Tuning a minibinder against a Pseudomonadota cupin

The surface covered by this binder was a patch of strands and loops, with a helix at one edge, on a cupin type-2 domain-containing protein from Pseudomonadota. It mixed aromatic and aliphatic side chains with polar and charged ones. All structures and outcomes here were computer predictions, ranked by a model's rating of the interface and never measured.

Target sequence: MPHDHQRDCVLVKPACTFQGKQGLDYQIGISAQSAGARHIHMQLLTIPPGSKGKAHKHQEHETAIYALRGATGCWYGEALEKHAIVEEGDFFYIPAGMPHLPYNLSAEHEATALIARTDPNEQESVTLLPELDKQMARID

Starting binder, a three-helix design of 68 residues: QAAEPWRLIQELNRLRAEAARSAEERDQGDRELLALARAAGGDIPEFIRLLRAEIEEVRRLVERLRRQ

This is the structural model for those sequences.
């Protein structure tokens, strides 16, 4: 398949928000589908106020995050036993295979971030971790 | 042990929503939660301790407001 000699620069304008498998709102920027990317993916993430995503990992792929607005907490580790705060202007790196769960620290305002990954096919890389989500469930 | 701090965050937010009288007070609540998370420095037991203390303070405020 002729991959290299047919390529040009592509301007991608964000058009649609969709909810990913992690339960968060995304706008695809750079992907295999939007730009013919082979190794990289870039998207915008929005976490609504007072909300969290789902626990997940990316088995083979790294994630880089730049926080655009607001502040998010991120639980990470094999049992979500570690915690980081990613504030506006911060960079956060998540290695391949690392379980993580982002949430919005604001009850009032959405948080937004730029997400880059080393997988041009966003949805196929996500492994949901429902046992970790059960640990986050409210006690009845 | 992420489940416990999440539950405490949700409880604190609920109590602050009950006490808040303005958008500015709600924004102040957001800033105070961020400050607690910063103070914990990534140490989950410390975050739990700080959250519990703040919840007790806000509960007292809510009870006082209900009596007025």
């Amino acid at each position: 398949m002729p991959h290299d000699h047919q390529r040009d620069c592509v301007l991608v304008k964000p058009a649609c928000t969709f909810q990913g498998k992690q339960g968060l709102d995304y706008q695809i920027g750079i992907s295999a589908q939007s730009a013919g990317a082979r190794h990289i993916h870039m998207q915008l993430l929005t976490i609504p106020p007072g909300s969290k995503g789902k626990a997940h990992k990316h088995q083979e792929h790294e994630t880089a995050i730049y926080a655009l607005r607001g502040a998010t907490g991120c639980w990470y580790g094999e049992a979500l036993e570690k915690h980081a705060i990613v504030e506006e202007g911060d960079f956060f790196y998540i290695p391949a295979g690392m379980p993580h769960l982002p949430y919005n620290l604001s009850a009032e305002h959405e948080a937004t971030a730029l997400i880059a990954r080393t997988d041009p096919n966003e949805q196929e890389s996500v492994t949901l971790l429902p046992e970790l989500d059960k640990q986050m469930a409210r006690i009845d | 042990q992420a489940a416990e701090p999440w539950r405490l965050i949700q409880e604190l937010n609920r109590l602050r929503a009950e006490a808040a009288r303005s958008a500015e007070e709600r924004d102040q609540g957001d800033r105070e939660l961020l400050a607690l998370a910063r103070a914990a420095g990534g140490d989950i037991p410390e975050f739990i301790r700080l959250l519990r203390a703040e919840i007790e303070e806000v509960r007292r405020l809510v009870e006082r407001l209900r009596r007025q």

Each trial mutated the template, meaning the best design so far, and was compared with it. Mutated residues below are the binder's, and their contact partners are the target's.

Trial 1 was p.Gln1Leu + p.Ala3Leu + p.Leu34Trp. Gln1 had grazed Ala79, Leu80 and Glu81, Ala3 had rested on Gln135 and Met136, and Leu34 had lain against Glu87. The modelled interface deteriorated sharply. No reliable pose emerged, so crowding by the larger side chains was only a possibility.

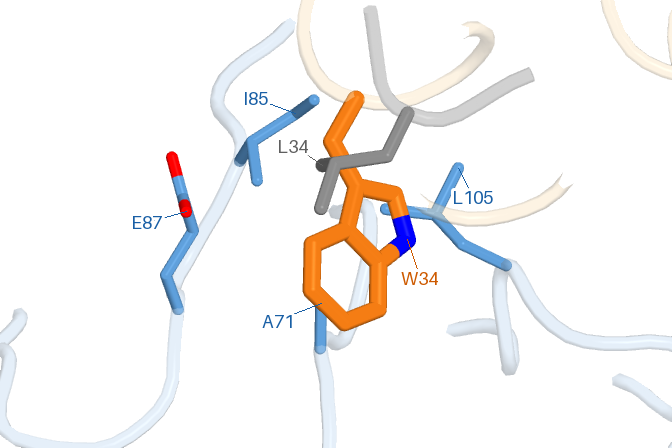
Close-up of p.Leu34Trp, with the old side chain gray, the new one orange, and target Ala71, Ile85, Glu87 and Leu105 blue. Each close-up shows one of several predicted models, with close polar atoms joined by dashes; a bond that most other predictions lack is treated as absent in the text.

Trial 2, p.Asp27Tyr + p.Ala37Trp, altered helix 2, where Asp27 had hydrogen-bonded to His109 and Ala37 had sat against Ile85. It greatly underperformed in silico and could not be placed confidently. A lost hydrogen bond or an indole in a methyl-sized space might have been responsible.

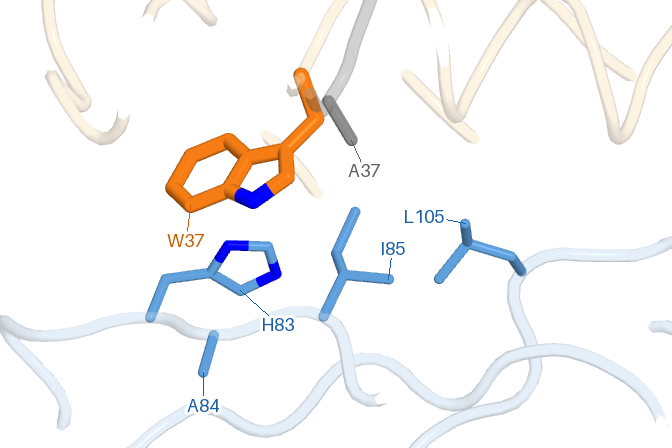
p.Ala37Trp beside target His83, Ile85 and Leu105.

Trial 3 combined p.Asp30Ala + p.Leu33Asn + p.Leu34Phe on helix 2. Asp30 had hydrogen-bonded to Ser106 and the Ala107 backbone while touching Glu108; Leu33 had met Leu105, and Leu34 Glu87. The variant was far inferior by the score, with an uncertain pose. Alanine's side chain cannot hydrogen-bond and asparagine is a poor partner for leucine, so either could have contributed.

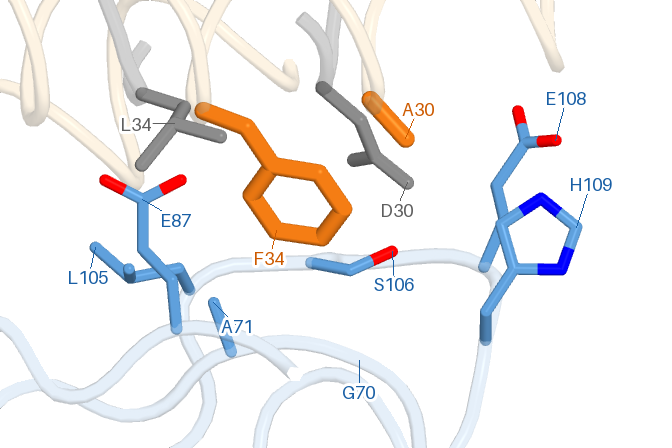
p.Asp30Ala + p.Leu34Phe near target Glu87, Leu105, Ser106 and Glu108.

In trial 4, p.Gln1His + p.Asp30His replaced the lightly touching N-terminal residue and the aspartate bonded to the target's Ser106 loop. The modelled interaction became much weaker, and no dependable placement remained. An imidazole may have been unable to reproduce the carboxylate's hydrogen bonds.

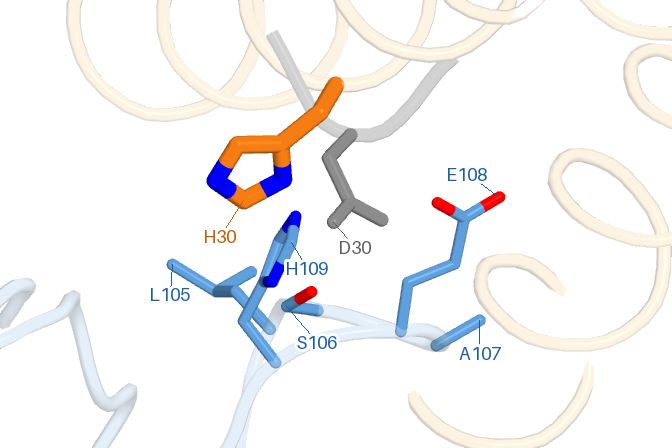
p.Asp30His at the target loop from Leu105 to His109.

Trial 5 was p.Ala2Ser + p.Ile9Thr + p.Asp30Arg. On helix 1, Ala2 had nestled among Trp75, Leu80 and Met136, and Ile9 had leaned on Tyr103; Asp30 had held the Ser106 loop. The set was computed to be highly unfavorable and gave no trustworthy pose. Polarity at hydrophobic contacts and charge reversal at position 30 were both plausible causes.

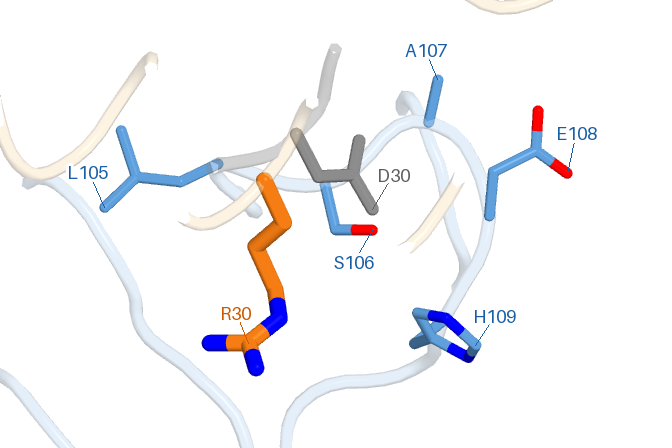
p.Asp30Arg with target Ser106, Ala107 and Glu108.

Trial 6 introduced p.Trp6Phe + p.Ile44His. Trp6 on helix 1 had spanned Ser51, Lys52, Tyr103 and Met136, while Ile44 on helix 3 had covered Glu81, Lys82 and His83. The modelled interface deteriorated severely, leaving the binder's position unresolved. Both mutations reduced nonpolar surface, which perhaps loosened the packing.

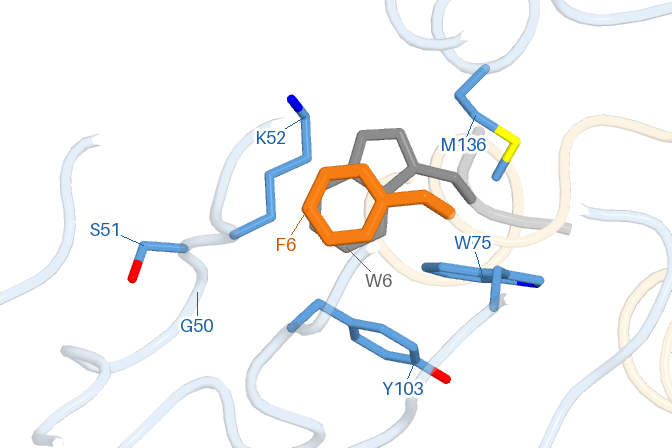
p.Trp6Phe among target Ser51, Lys52, Tyr103 and Met136.

Trial 7, p.Ile9Tyr + p.Leu34Ile + p.Phe47Ser, changed residues that had touched Tyr103, Glu87 and His83, respectively. It underperformed in silico by a wide margin. Tyr9 reached Tyr103 and Leu105, Ile34 shifted to Leu105, and Ser47 on helix 3 had no stable partner. Binder Leu33 lost Leu105, suggesting that the new contacts displaced existing packing.

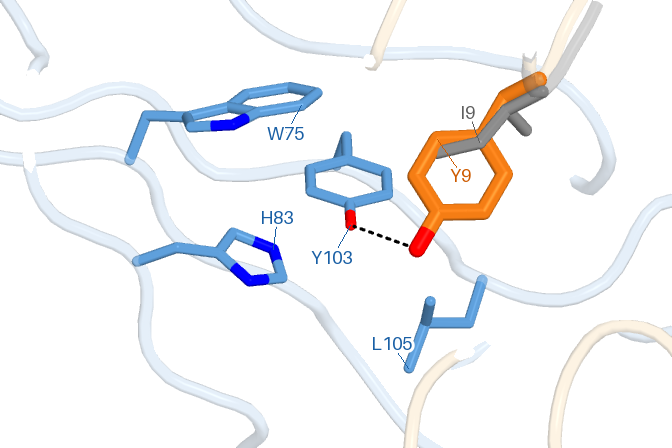
p.Ile9Tyr near target Trp75, His83, Tyr103 and Leu105.

Trial 8, p.Asp30Ala + p.Leu34Phe, revisited the contacts with the Ser106 loop and Glu87. The pair was computed to be strongly unfavorable, without a credible pose. Trial 3's mutation of Leu33 was therefore unnecessary for such a loss, although these two remained unseparated.

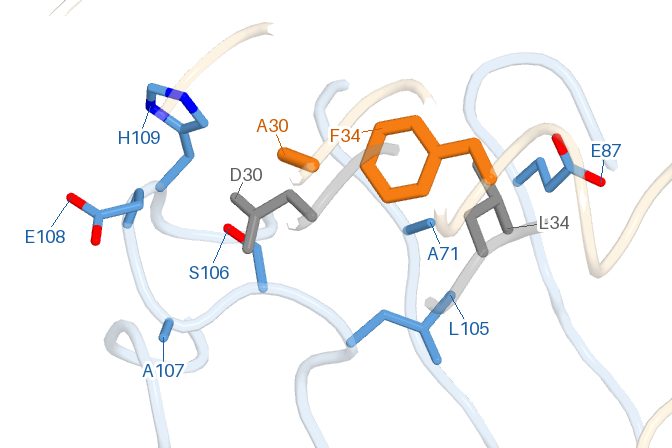
p.Asp30Ala + p.Leu34Phe facing target Glu87, Ser106 and Ala107.

In trial 9, p.Ala2Tyr + p.Asp30Asn changed the alanine beside Trp75, Leu80 and Met136 and the aspartate at Ser106. The modelled interaction grew far weaker, and placement was unreliable. Asparagine keeps aspartate's shape without its charge, but the bulky tyrosine could equally have been the cause.

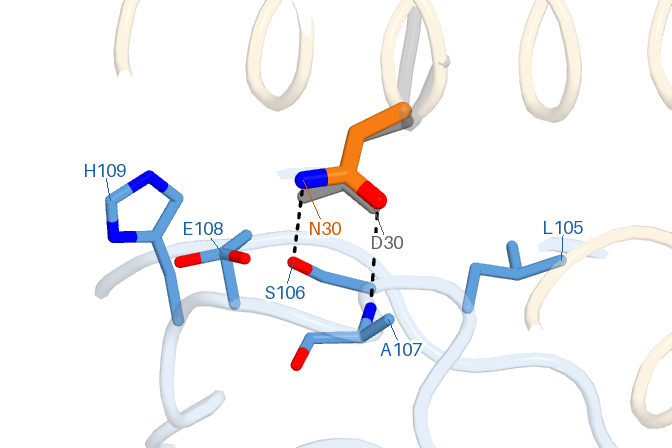
p.Asp30Asn beside target Ser106, Ala107 and Glu108.

Trial 10 was p.Leu33His + p.Arg38His + p.Gly42Pro. Leu33 had contacted Leu105, Arg38 on helix 2 had formed a salt bridge with Glu87, and Gly42 in a loop had brushed His83. The variant was inferior by the score. His33 only skimmed Leu105, His38 touched and hydrogen-bonded to Glu87, and Pro42 made a backbone-to-backbone hydrogen bond with His83. These bonds apparently did not repay the lost packing and charge pairing.

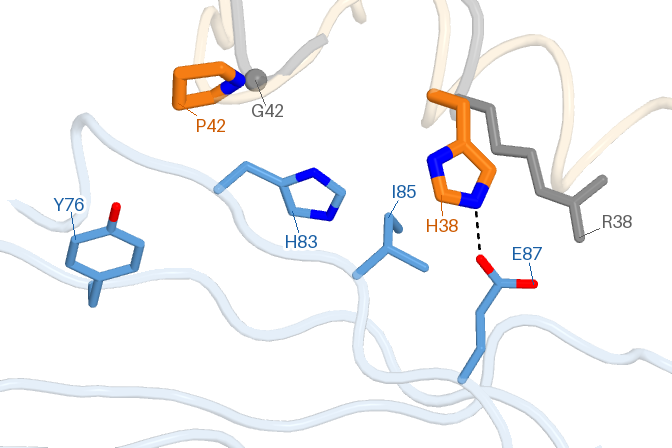
p.Arg38His + p.Gly42Pro with target His83, Ile85 and Glu87.

Trial 11, p.Ala3His + p.Asp30Leu, replaced the residues against the target's Gln135–Met136 helix and Ser106 loop. It heavily underperformed in silico, yielding no convincing pose. Leucine is roughly aspartate's size but nonpolar, so missing hydrogen bonds were again a candidate, as was crowding at position 3.

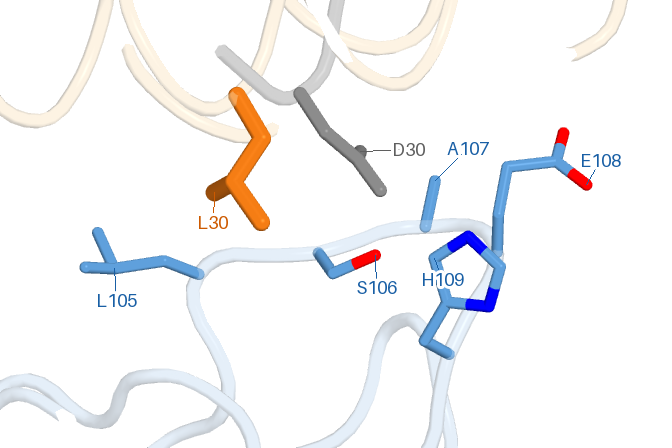
p.Asp30Leu at the target loop from Leu105 to His109.

Trial 12 paired p.Ala2Glu + p.Phe47Leu. Ala2 had touched Trp75, Leu80 and Met136, and Phe47 had lain on His83. The modelled interface deteriorated. Glu2 found no lasting contact, Leu47 scarcely reached His83, and binder Trp6 exchanged target Met136 for target Gly50. A charge at a hydrophobic site may have nudged helix 1 aside.

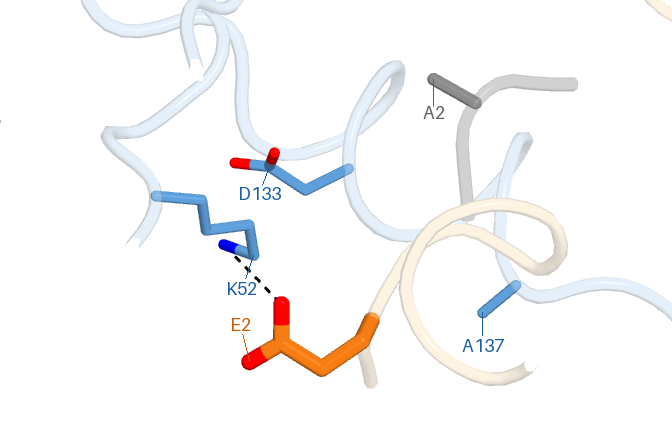
p.Ala2Glu with target Lys52, Asp133 and Ala137, the old binder superimposed on the new pose.

Trial 13, p.Ala2Met + p.Ile9Leu + p.Phe47Val, exchanged nonpolar residues that had met the Trp75 patch, Tyr103 and His83, respectively. It was far inferior by the score and lacked a reliable pose. Shape, beyond hydrophobicity alone, seemed to matter somewhere among these sites.

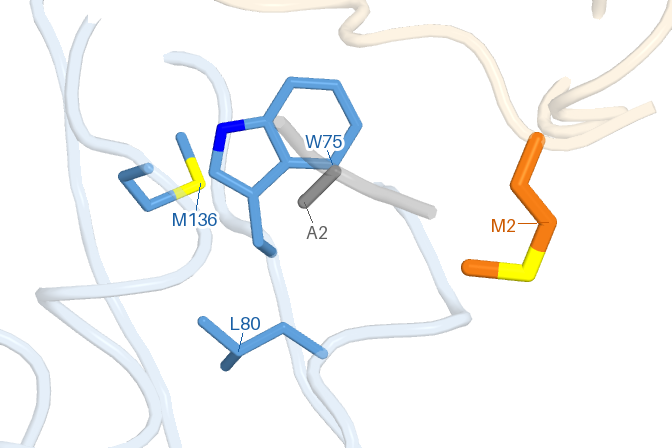
p.Ala2Met by target Trp75, Leu80 and Met136, the variant superimposed on the earlier design's pose.

Trial 14 was p.Pro5Gln + p.Ala17Lys, both on helix 1. Pro5 had grazed Trp75, and Ala17 had lacked a regular partner. The modelled interaction became much stronger, and this variant became the template. Gln5 lay against Trp75 and hydrogen-bonded to Trp75, His83 and Tyr103, while Lys17 just brushed Glu108 and binder Ala2 lost Leu80. An amide can both donate and accept hydrogen bonds, which probably suited the polar groups on these aromatic residues, though neither mutation was tested alone.

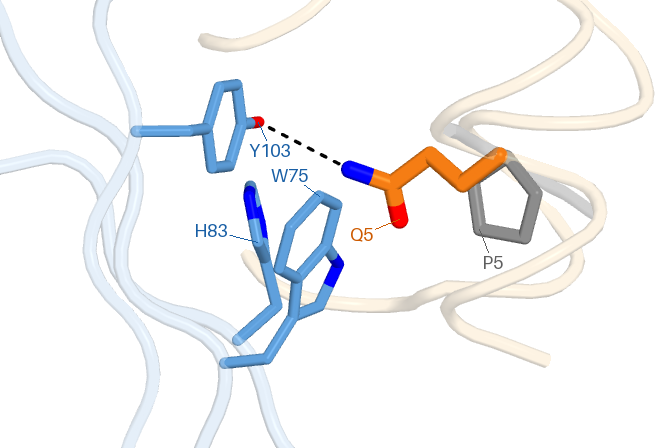
p.Pro5Gln among target Trp75, His83 and Tyr103.

Trial 15 applied p.Asp30Gln + p.Gly42Ala where Asp30 had bonded to Ser106 and Ala107 and Gly42 had skimmed His83. It underperformed the new template in silico. Gln30 kept the Ser106 hydrogen bond and Glu108 contact but lost the Ala107 backbone, and Ala42 still only skimmed His83. Binder Leu34 gained Leu105, while binder Gln5 lost its bond to Trp75. The longer, neutral side chain may have fitted the loop less well.

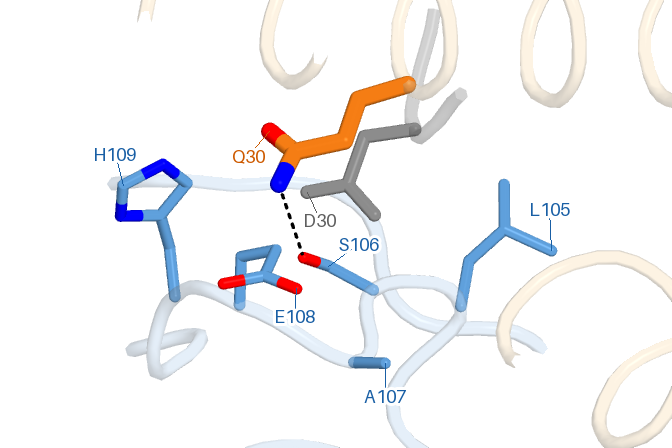
p.Asp30Gln with target Ser106, Ala107 and Glu108.

Trial 16 combined p.Gln1Asn + p.Ala23Pro + p.Phe47Met. In the template, neither Gln1 nor Ala23 on helix 2 had held a steady contact, while Phe47 had rested on His83. The modelled interface improved, and all three mutations were carried forward. None of the new residues touched the target consistently, but binder Gly42 gained a backbone hydrogen bond to His83 and binder Ile44 reached Trp75. The benefit may have been indirect, and the contacts did not reveal which mutation produced it.

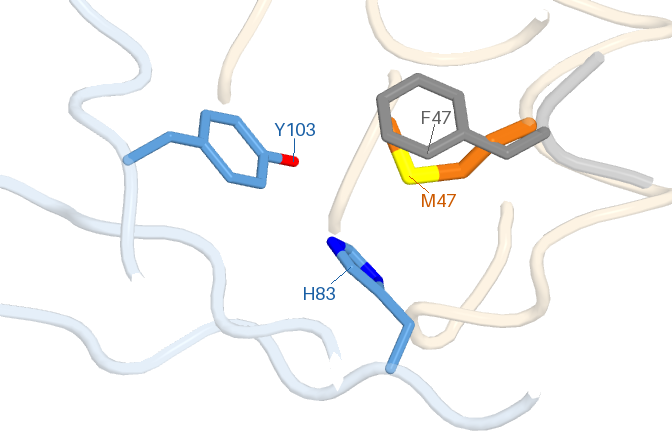
p.Phe47Met near target His83 and Tyr103.

Trial 17 was p.Trp6Ala + p.Lys17Tyr. Trp6 had covered target Ser51, Lys52, Trp75, Tyr103 and Met136, and Lys17 had lightly touched Ala107 and Glu108. The pair was computed to be very unfavorable. Ala6 retained only Trp75, Tyr17 settled against Glu108, and binder Asn13 gained a hydrogen bond to the Leu105 backbone. Binder Gln5 lost its hold on Trp75 and its bond to Tyr103, suggesting that the indole had also supported its neighbor.

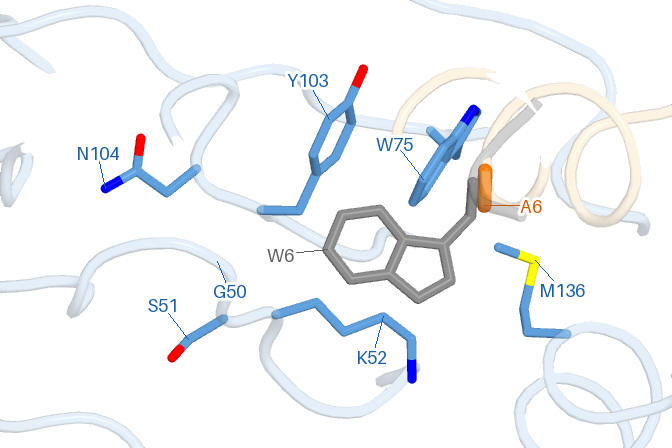
p.Trp6Ala among target Ser51, Lys52, Trp75, Tyr103 and Met136.

The best design came from trial 16 and carried p.Gln1Asn + p.Pro5Gln + p.Ala17Lys + p.Ala23Pro + p.Phe47Met. It far outperformed the start in silico, with a confidently predicted interface.

Final binder: NAAEQWRLIQELNRLRKEAARSPEERDQGDRELLALARAAGGDIPEMIRLLRAEIEEVRRLVERLRRQ

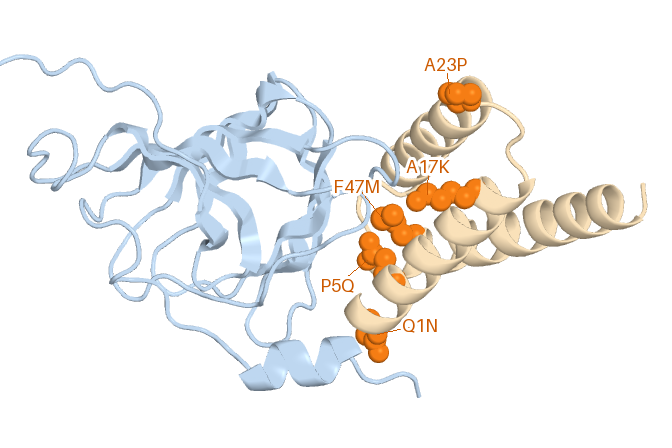
The whole final complex, with the target pale blue, the binder pale orange and side chains differing from the start as orange spheres.

Overall, the predictions favored a binder whose helix 1 offered glutamine at position 5 to target Trp75, His83 and Tyr103, with a broad tryptophan at 6, small alanines at 2 and 3, and isoleucine at 9. On helix 2 they favored aspartate at 30 for the target's Ser106 loop, flanked by Arg26 and Asp27 facing target Glu108 and His109. Aliphatic residues at 33, 34 and 37 covered target Leu105 and Ile85, and arginine at 38 paired with target Glu87. The binder's Gly42 backbone and Ile44 side chain engaged target His83, while position 47 did not need an aromatic ring.

Because mutations always came in groups, these preferences remained inferences. The predictions argued against replacing binder Asp30, shrinking Trp6, or putting bulk or charge where the binder's alanines lay close against the target.